Designing a nanobody against pyridoxamine 5'-phosphate oxidase

How can a binder cover a surface where charged and oily side chains lie side by side? Burying the oily ones releases water, while burying a charge costs energy unless a partner replaces that water. A site spread across helix, strands and loops of pyridoxamine 5'-phosphate oxidase, from a Chloroflexota bacterium, poses this problem. All structures and binding effects here are computed, and none comes from an experiment.

Target sequence: MNIPEPERPHMPDSFGFSIEDYPFEPMSWQWVTEQLQTARNYWVATTRPSGRPHSVPVWGVWVDDAFHFATDPKGVTARNLIENPESVVNLESGDEVVILEGRFELHDSTPAIQVAFNAKYDMPWGEDETIPVFTLRVKKALAWTEANFPSNATRWRF

Starting nanobody (VHH): EVQLVESGGGLVQPGGSLRLSCAASGFYFVLFAMSWVRQAPGKGLEWIGRIRISGSTDYNPSLKSLVTISRDNSKNTLYLQMNSLRAEDTATYYCATDNAPPGPSRLDYWGQGTTVTVSS

A model of the two together, with the target as the first chain:
């Protein structure tokens, strides 16, 4: 996987900062992947047909440089993603922030995904599982920590 | 309202072929794996096979050479092709959604069935 160069995200002066007063000290991609691997809950934002937002926490895994989750195929999240696969996924913390933007693709579960879920959540997923998996194709990632914001605010555009 | 409606049954001679259809409505068909199941008169349910959202299939080993399951997501339709039919293939054929979290009962919504009779 080719990781793009980190960039400073756009920060308008309306936040009371002059970005020129701060060095750019980007987060590493390794830090981002470590957060994605260790998080237990992920917030998935989707769009209803009306345009109204929907957001729920899900269980998920970071495998093969992608975020994967499974959800009830009868539920709102699954229906929203079929109509509009654009999504935002963020971790729980506002102090150690990871935000992923991209499009979900629907596919069958794979052995690698099943193994990762079983290990992380102690779940008995078998090879004959037919619940589909949504995988995020990341277009943009944002990360920072509150402790070093705005110096470490970082964007990757894939 | 979820509906699964099987069709294409009827009388067929031994050695013949038949294609059954299952029309789905009231849910997002593309999200569901699907199964075919049959019940011969006076017998229990026999699982025929399933098809995943990708189109990959698993079959009952005793029936594998006789049947082919396919799906057309643009038409919300599941198919069962049966060849070289025999009298013992006389049964009512059902389609069902195959939502497989681990558990004893993975088939959730069922159709009403279509009857196939193999007779001279």

Numbering is sequential along each chain, with no antibody scheme applied. Every swap is in the binder, whose binding loops are CDR1, CDR2 and CDR3. Each candidate is compared with the parent sequence, meaning the best design so far.

1. What does Ala100→Phe do in CDR3, where alanine rests against target Glu129 and Thr130 and hydrogen-bonds to Thr130 through its backbone? The swap is computed to be unfavorable and is dropped. No reliable pose emerges, so it is only an inference that the ring is too bulky here.

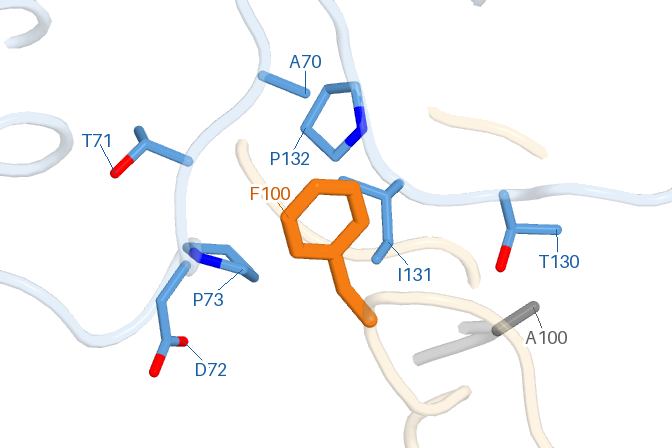
Ala100→Phe laid onto the parent's pose near target Pro73, Thr130 and Ile131, with the old side chain gray, the new one orange and target residues blue. Throughout, dashed lines are the polar contacts of just the one model drawn; the text goes by what most predictions agree on, which may be fewer bonds.

2. Leu31 in CDR1 nestles among target Pro73, Ala78, Ile82 and Leu106, while Ser54 in CDR2 hydrogen-bonds to target Asp108. How does Leu31→Val/Ser54→His fare? This candidate is computed to be strongly unfavorable and cannot be placed with confidence. Valine may be too short for the nonpolar patch, though histidine could share the blame.

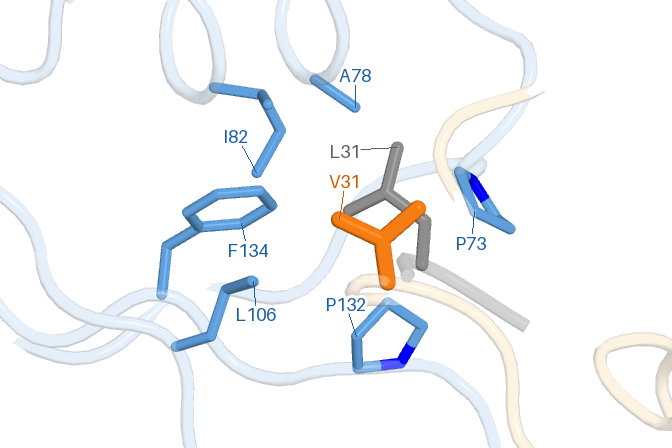
Leu31→Val among target Pro73, Ala78, Ile82 and Leu106.

3. What follows from Ile53→Val/Ser54→Gly in CDR2, where isoleucine lies on target Leu106, His107 and Pro132 and serine bonds to target Asp108? The pair is computed to be about neutral, so the parent sequence stays. Valine keeps the same neighbors, both new residues hydrogen-bond to target Asp108 through their backbones, and binder Arg52 gains a bond to the backbone of target Glu129. These bonds may offset the trimmed side chains.

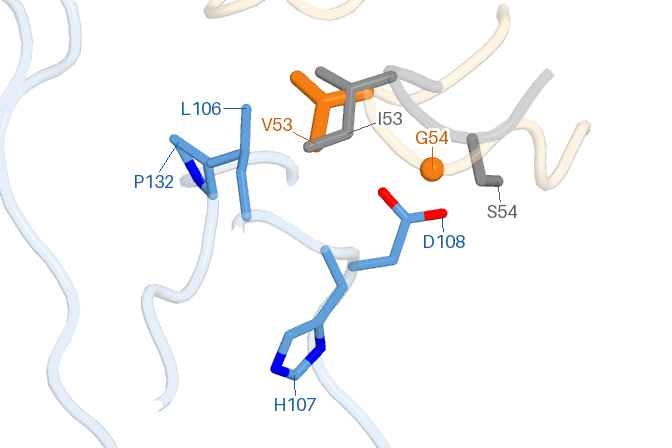
Ile53→Val/Ser54→Gly beside target Leu106, His107, Asp108 and Pro132.

4. Tyr28 in CDR1 lies along target Arg79, Ile82 and Glu83, hydrogen-bonding to the last, and Ser56 in CDR2 only grazes target Asp108. What is the effect of Tyr28→Gln/Ser56→Asn? It is computed to be unfavorable, with no dependable pose. Losing the ring from the target helix is a plausible cause, but this candidate does not separate the swaps.

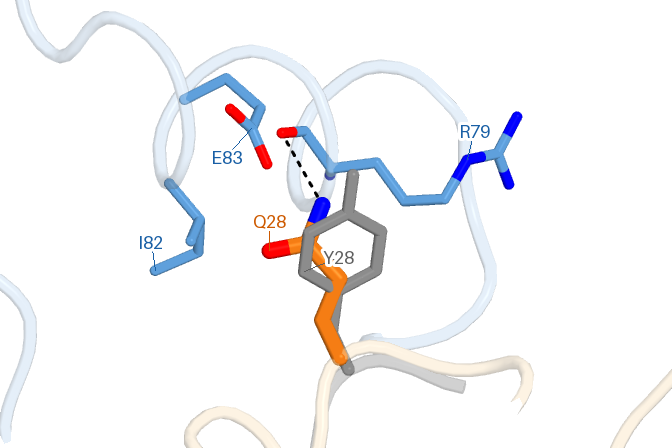
Tyr28→Gln beside target Arg79, Ile82 and Glu83.

5. How does Pro101→Trp fare in CDR3, where proline only brushes target Glu129 and Ile131? The swap is computed to be favorable and enters the parent sequence. Tryptophan lies against the target loop at Ala70, Thr71 and Asp72. Target Thr130 gains contact with binder Arg52 but loses binder Ala33 and a backbone hydrogen bond from binder Asp98. The broad indole probably helps by covering surface that proline cannot reach.

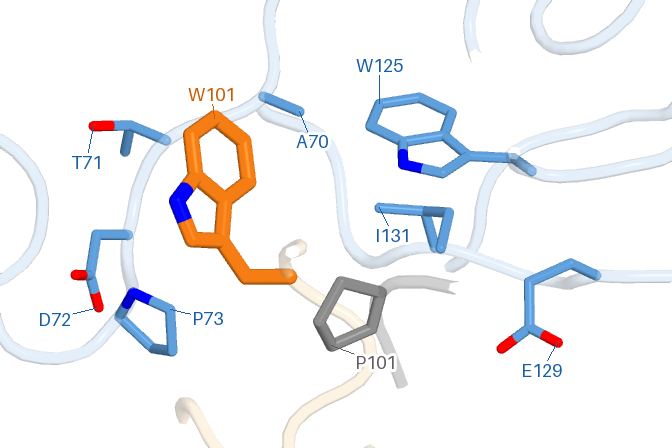
Pro101→Trp with target Ala70, Thr71, Asp72, Glu129 and Ile131.

6. What happens with Tyr28→Met, at the ring that covers target Arg79, Ile82 and Glu83? The result is computed to be strongly unfavorable. Methionine still touches Arg79 and Ile82 but neither touches nor bonds to Glu83. Binder Arg52 and Asn99 leave target Thr130 and Pro73, respectively, while binder Ala100 gains target Ile131. A flexible nonpolar chain seems a poor substitute for a flat ring tipped with a hydroxyl.

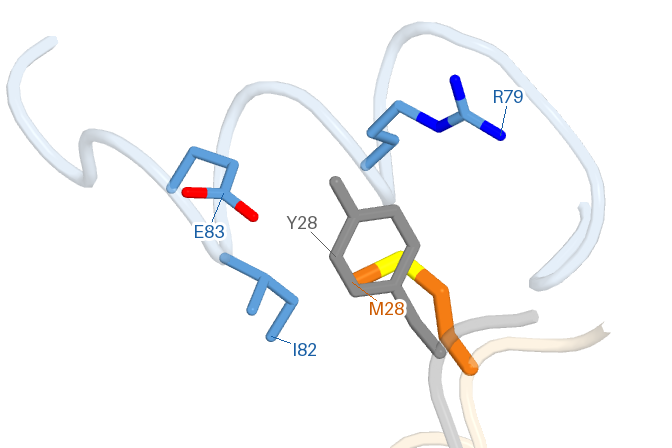
Tyr28→Met against target Arg79, Ile82 and Glu83.

7. Binder Tyr28 bonds to target Glu83, and the nonpolar patch around binder Leu31 now includes target Phe134. Where does Tyr28→Phe/Leu31→His lead? The candidate is computed to be strongly unfavorable, and its placement is uncertain. Phenylalanine lacks the hydroxyl and histidine brings polarity into an oily patch, so either could be responsible.

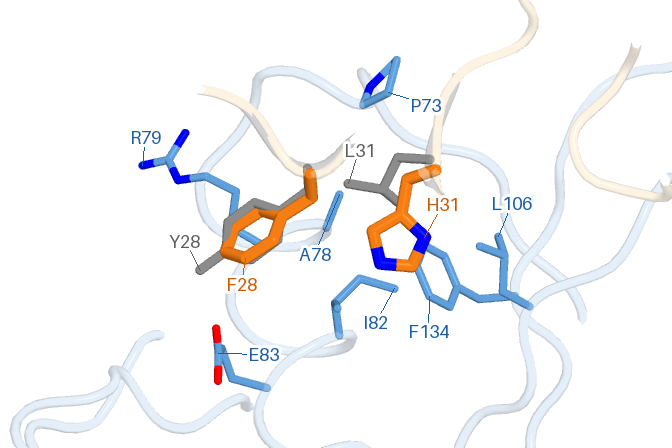
Tyr28→Phe/Leu31→His laid onto the parent's pose, with target Pro73, Ile82, Glu83, Leu106 and Phe134.

8. What comes of Ser54→Gln/Asp58→Lys in CDR2, where serine bonds to target Asp108 through side chain and backbone, and Asp58 has no lasting contact? Together the swaps are computed to be favorable, and both are carried forward. Gln54 lies on target His107 and Asp108, hydrogen-bonding with the latter, while Lys58 forms a salt bridge with target Asp128. Binder Arg52 and Ile53 add hydrogen bonds to target Ser109 and Asp108, respectively, and binder Ala33 regains target Thr130. Reversing a negative charge near an acidic loop plausibly helps, but neither swap can be credited alone.

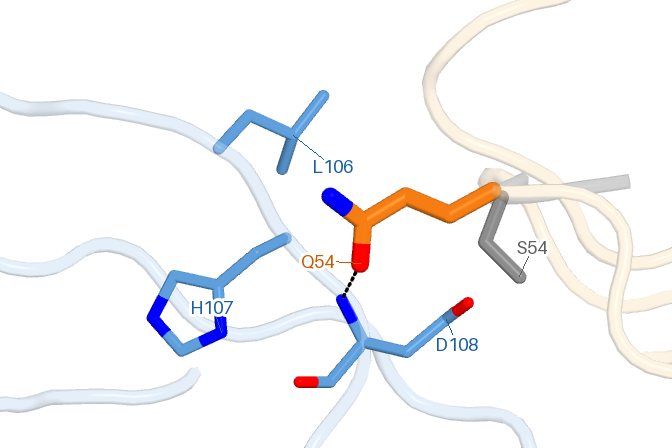
Ser54→Gln beside target Leu106, His107 and Asp108.

9. What does Tyr28→Gln do by itself, with the tyrosine still spanning target Arg79, Ile82 and Glu83? It is computed to be unfavorable. Glutamine touches only Ile82 and makes no hydrogen bond to Glu83. A polar tip apparently is not enough without a ring to cover the helix and hold that tip in place.

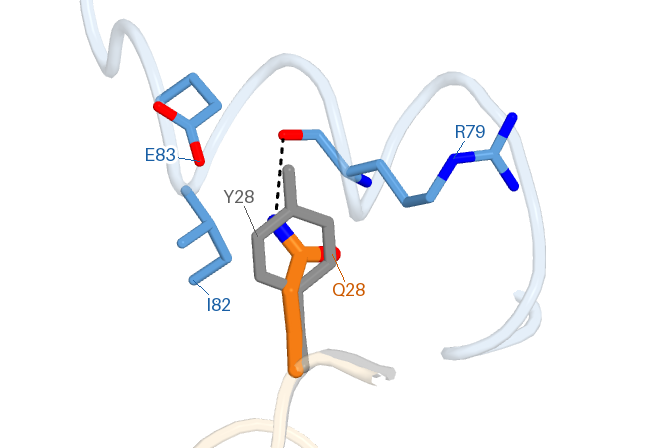
Tyr28→Gln with target Arg79, Ile82 and Glu83.

10. In the parent sequence, CDR1 residues Val30 and Ala33 touch target Leu106 and Thr130, respectively. How does Val30→Phe/Ala33→Ser compare? It is computed to be unfavorable by a wide margin. Phe30 meets target Ile82, Ser33 bonds to the backbone of target Thr130, and binder Arg50 also reaches that threonine. However, binder Leu31 loses target Pro73 and Ala78, which suggests that one or both swaps unseat the leucine.

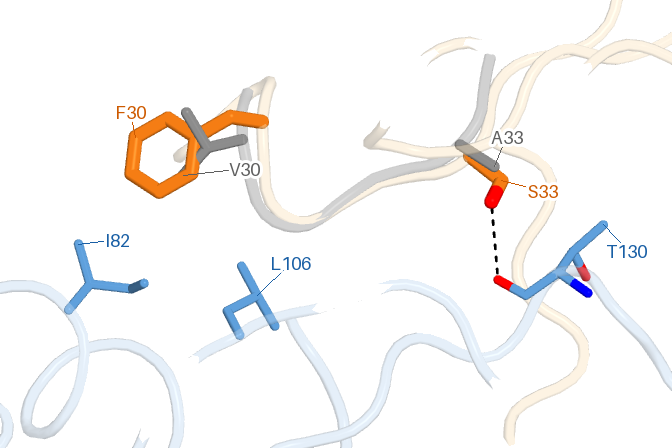
Val30→Phe/Ala33→Ser near target Ile82, Leu106 and Thr130.

11. What about Leu31→Phe/Lys58→Gln, where leucine fills the nonpolar patch and lysine pairs with target Asp128? This combination is computed to be strongly unfavorable and yields no trustworthy pose. The ring may fit the patch poorly, and neutral glutamine cannot form a salt bridge, but their shares of the loss are unknown.

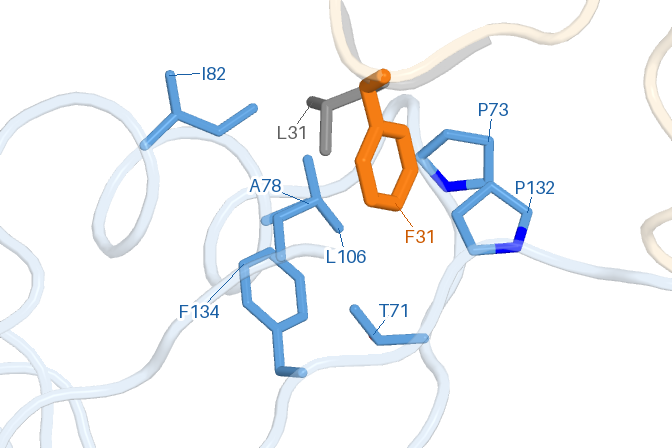
Leu31→Phe among target Pro73, Ala78, Ile82, Leu106 and Phe134.

12. Arg52 in CDR2 leans on target Asp108 and bonds to the backbone of target Ser109. What does Arg52→Ser bring? The swap is computed to be favorable and joins the parent sequence. Serine hydrogen-bonds directly to target Asp108. In CDR3, the Ala100 backbone bonds to target Trp125, Trp101 rests against that same residue, and Pro102 meets target Met123, while some contacts with target Thr130 and Ile131 disappear. The shorter side chain may let CDR3 settle against this nonpolar stretch of loop.

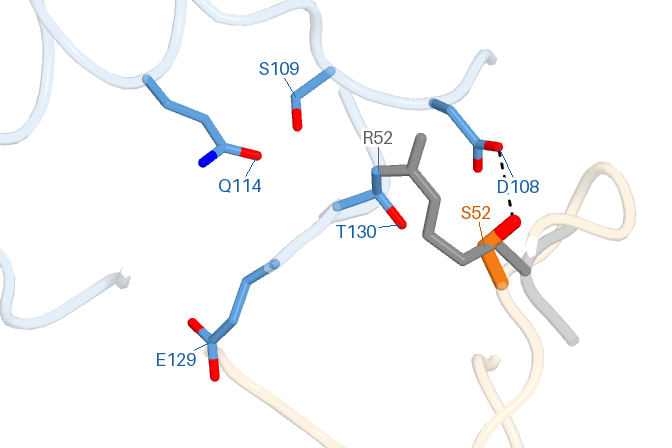
Arg52→Ser near target Asp108, Ser109, Glu129 and Thr130.

13. How does Ser56→Tyr fare in CDR2, where serine only skims target Asp108 and Thr130? The change is computed to be roughly neutral and is not kept. Tyrosine rests on target Asp108, but a ring against a carboxylate at the rim of the site probably gains little.

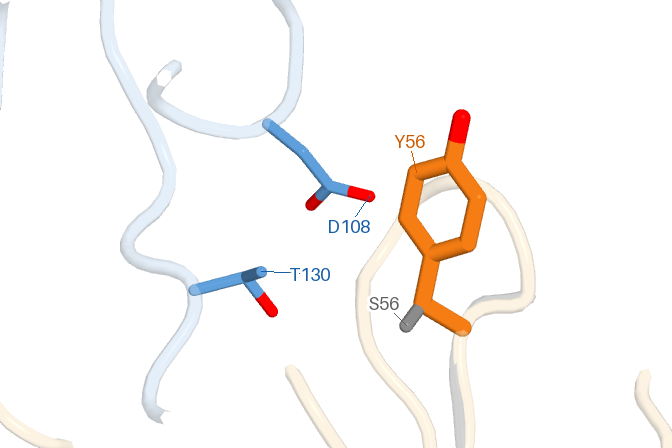
Ser56→Tyr beside target Asp108 and Thr130.

14. Binder Tyr28 bonds to target Glu83, and binder Lys58 pairs with target Asp128. What results from Tyr28→Asp/Lys58→Arg? The candidate is computed to be strongly unfavorable. Asp28 touches only target Ile82 and places a negative charge near Glu83. Arg58 bonds to the backbone of target Asp128 without the salt bridge, and binder Ala100 loses its bond to target Trp125. Repulsion and the missing ring are likely contributors, although the arginine may also matter.

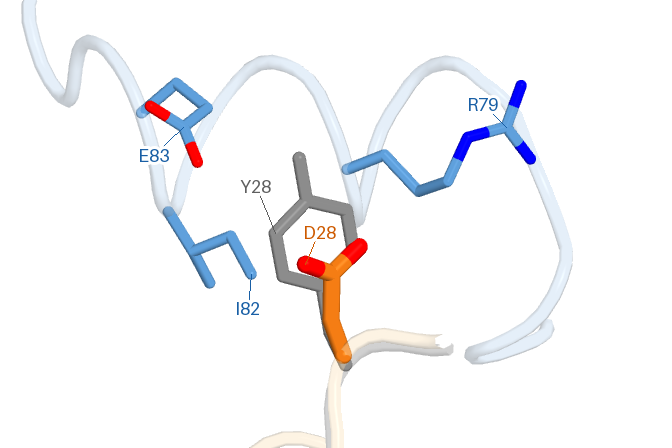
Tyr28→Asp beside target Arg79, Ile82 and Glu83.

15. What does Ser52→Lys do at the serine that hydrogen-bonds to target Asp108? It is computed to be unfavorable. Lysine touches that aspartate and bonds to the backbones of target Glu127 and Glu129. Contacts with target Thr130 return and binder Arg50 pairs with target Asp128, yet CDR3 loses target Trp125 and Met123. As with arginine here, a long cationic chain seems to prevent the preferred CDR3 arrangement, despite the acidic surroundings.

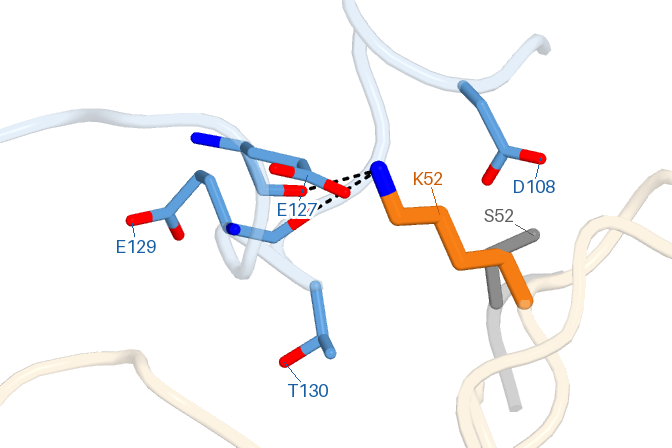
Ser52→Lys with target Asp108, Glu127, Glu129 and Thr130.

16. Binder Leu31 touches target Pro73, Ala78, Ile82, Leu106 and Phe134. How does Leu31→Thr compare? This swap is computed to be unfavorable. Threonine retains only Ile82 and Leu106, and is probably too short and polar to fill the patch.

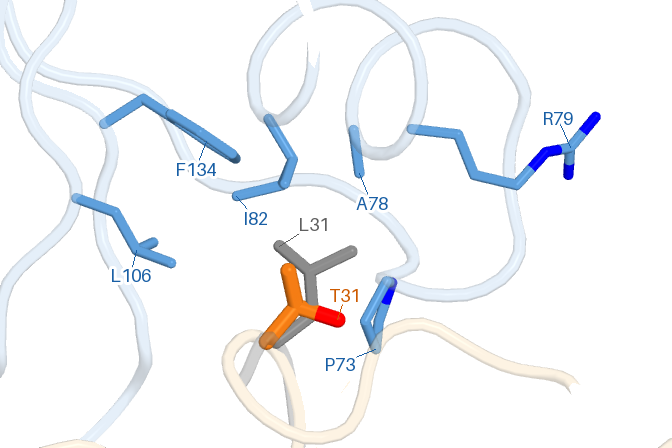
Leu31→Thr among target Pro73, Ala78, Ile82, Leu106 and Phe134.

17. What is the effect of Tyr109→Ser in CDR3, where the ring leans on target Lys74? It is computed to make little difference, and the parent sequence stands. Serine has no persistent contact with the target. The ring may be dispensable because other binder residues, including Phe32, also engage that lysine.

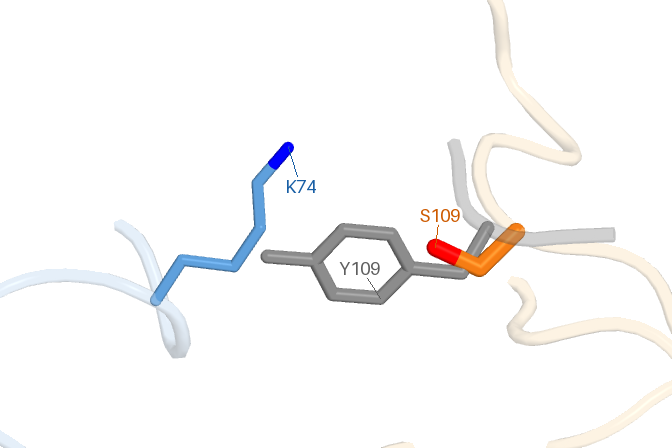
Tyr109→Ser beside target Lys74.

18. How does Ile53→Met fare, with isoleucine lying across target Leu106, His107 and Pro132? The candidate is computed to be unfavorable. Methionine touches the same residues, so the contacts do not explain the result. One possibility is that a compact, branched side chain loses less freedom on binding than a flexible one.

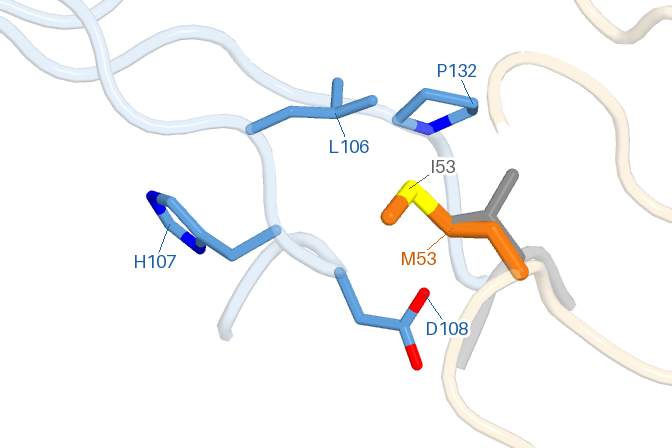
Ile53→Met against target Leu106, His107 and Pro132.

The best design in the series carries Arg52→Ser/Ser54→Gln/Asp58→Lys/Pro101→Trp. It is computed to be far more favorable than the start, and its interface is predicted with confidence.

Final sequence: EVQLVESGGGLVQPGGSLRLSCAASGFYFVLFAMSWVRQAPGKGLEWIGRISIQGSTKYNPSLKSLVTISRDNSKNTLYLQMNSLRAEDTATYYCATDNAWPGPSRLDYWGQGTTVTVSS

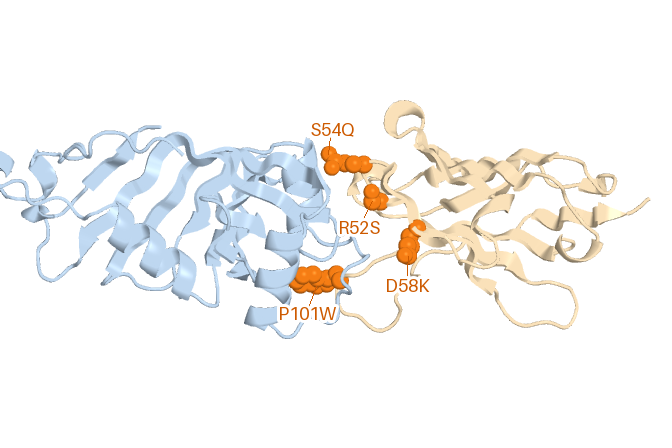
The whole final complex, with the target pale blue, the binder pale orange and the side chains that differ from the start as orange spheres.

What does this target want from a binder? In CDR1, the predictions favor Tyr28, with its ring along the target helix and its hydroxyl on target Glu83, and Leu31, filling the nonpolar patch between target Pro73, Ile82 and Leu106. In CDR2, they favor a small hydrogen-bonding residue at 52, facing target Asp108, and a branched aliphatic one at 53. Gln54 and Lys58 are favored as a pair, reaching target Asp108 and Asp128.

In CDR3, the predictions favor a small residue at 100 and tryptophan at 101, spanning target Ala70 to Asp72 and Trp125. The binder's own Asp108 pairs with target Lys74 in the model, though no swap tests it. Binder positions 56 and 109 accept either serine or tyrosine.

The predictions argue against replacing binder Tyr28 or Leu31, and against a long cationic chain at 52, methionine at 53, phenylalanine at 100, or Phe30 combined with Ser33. Added polar contacts appear to be a poor trade when they displace the nonpolar packing of CDR1 or CDR3.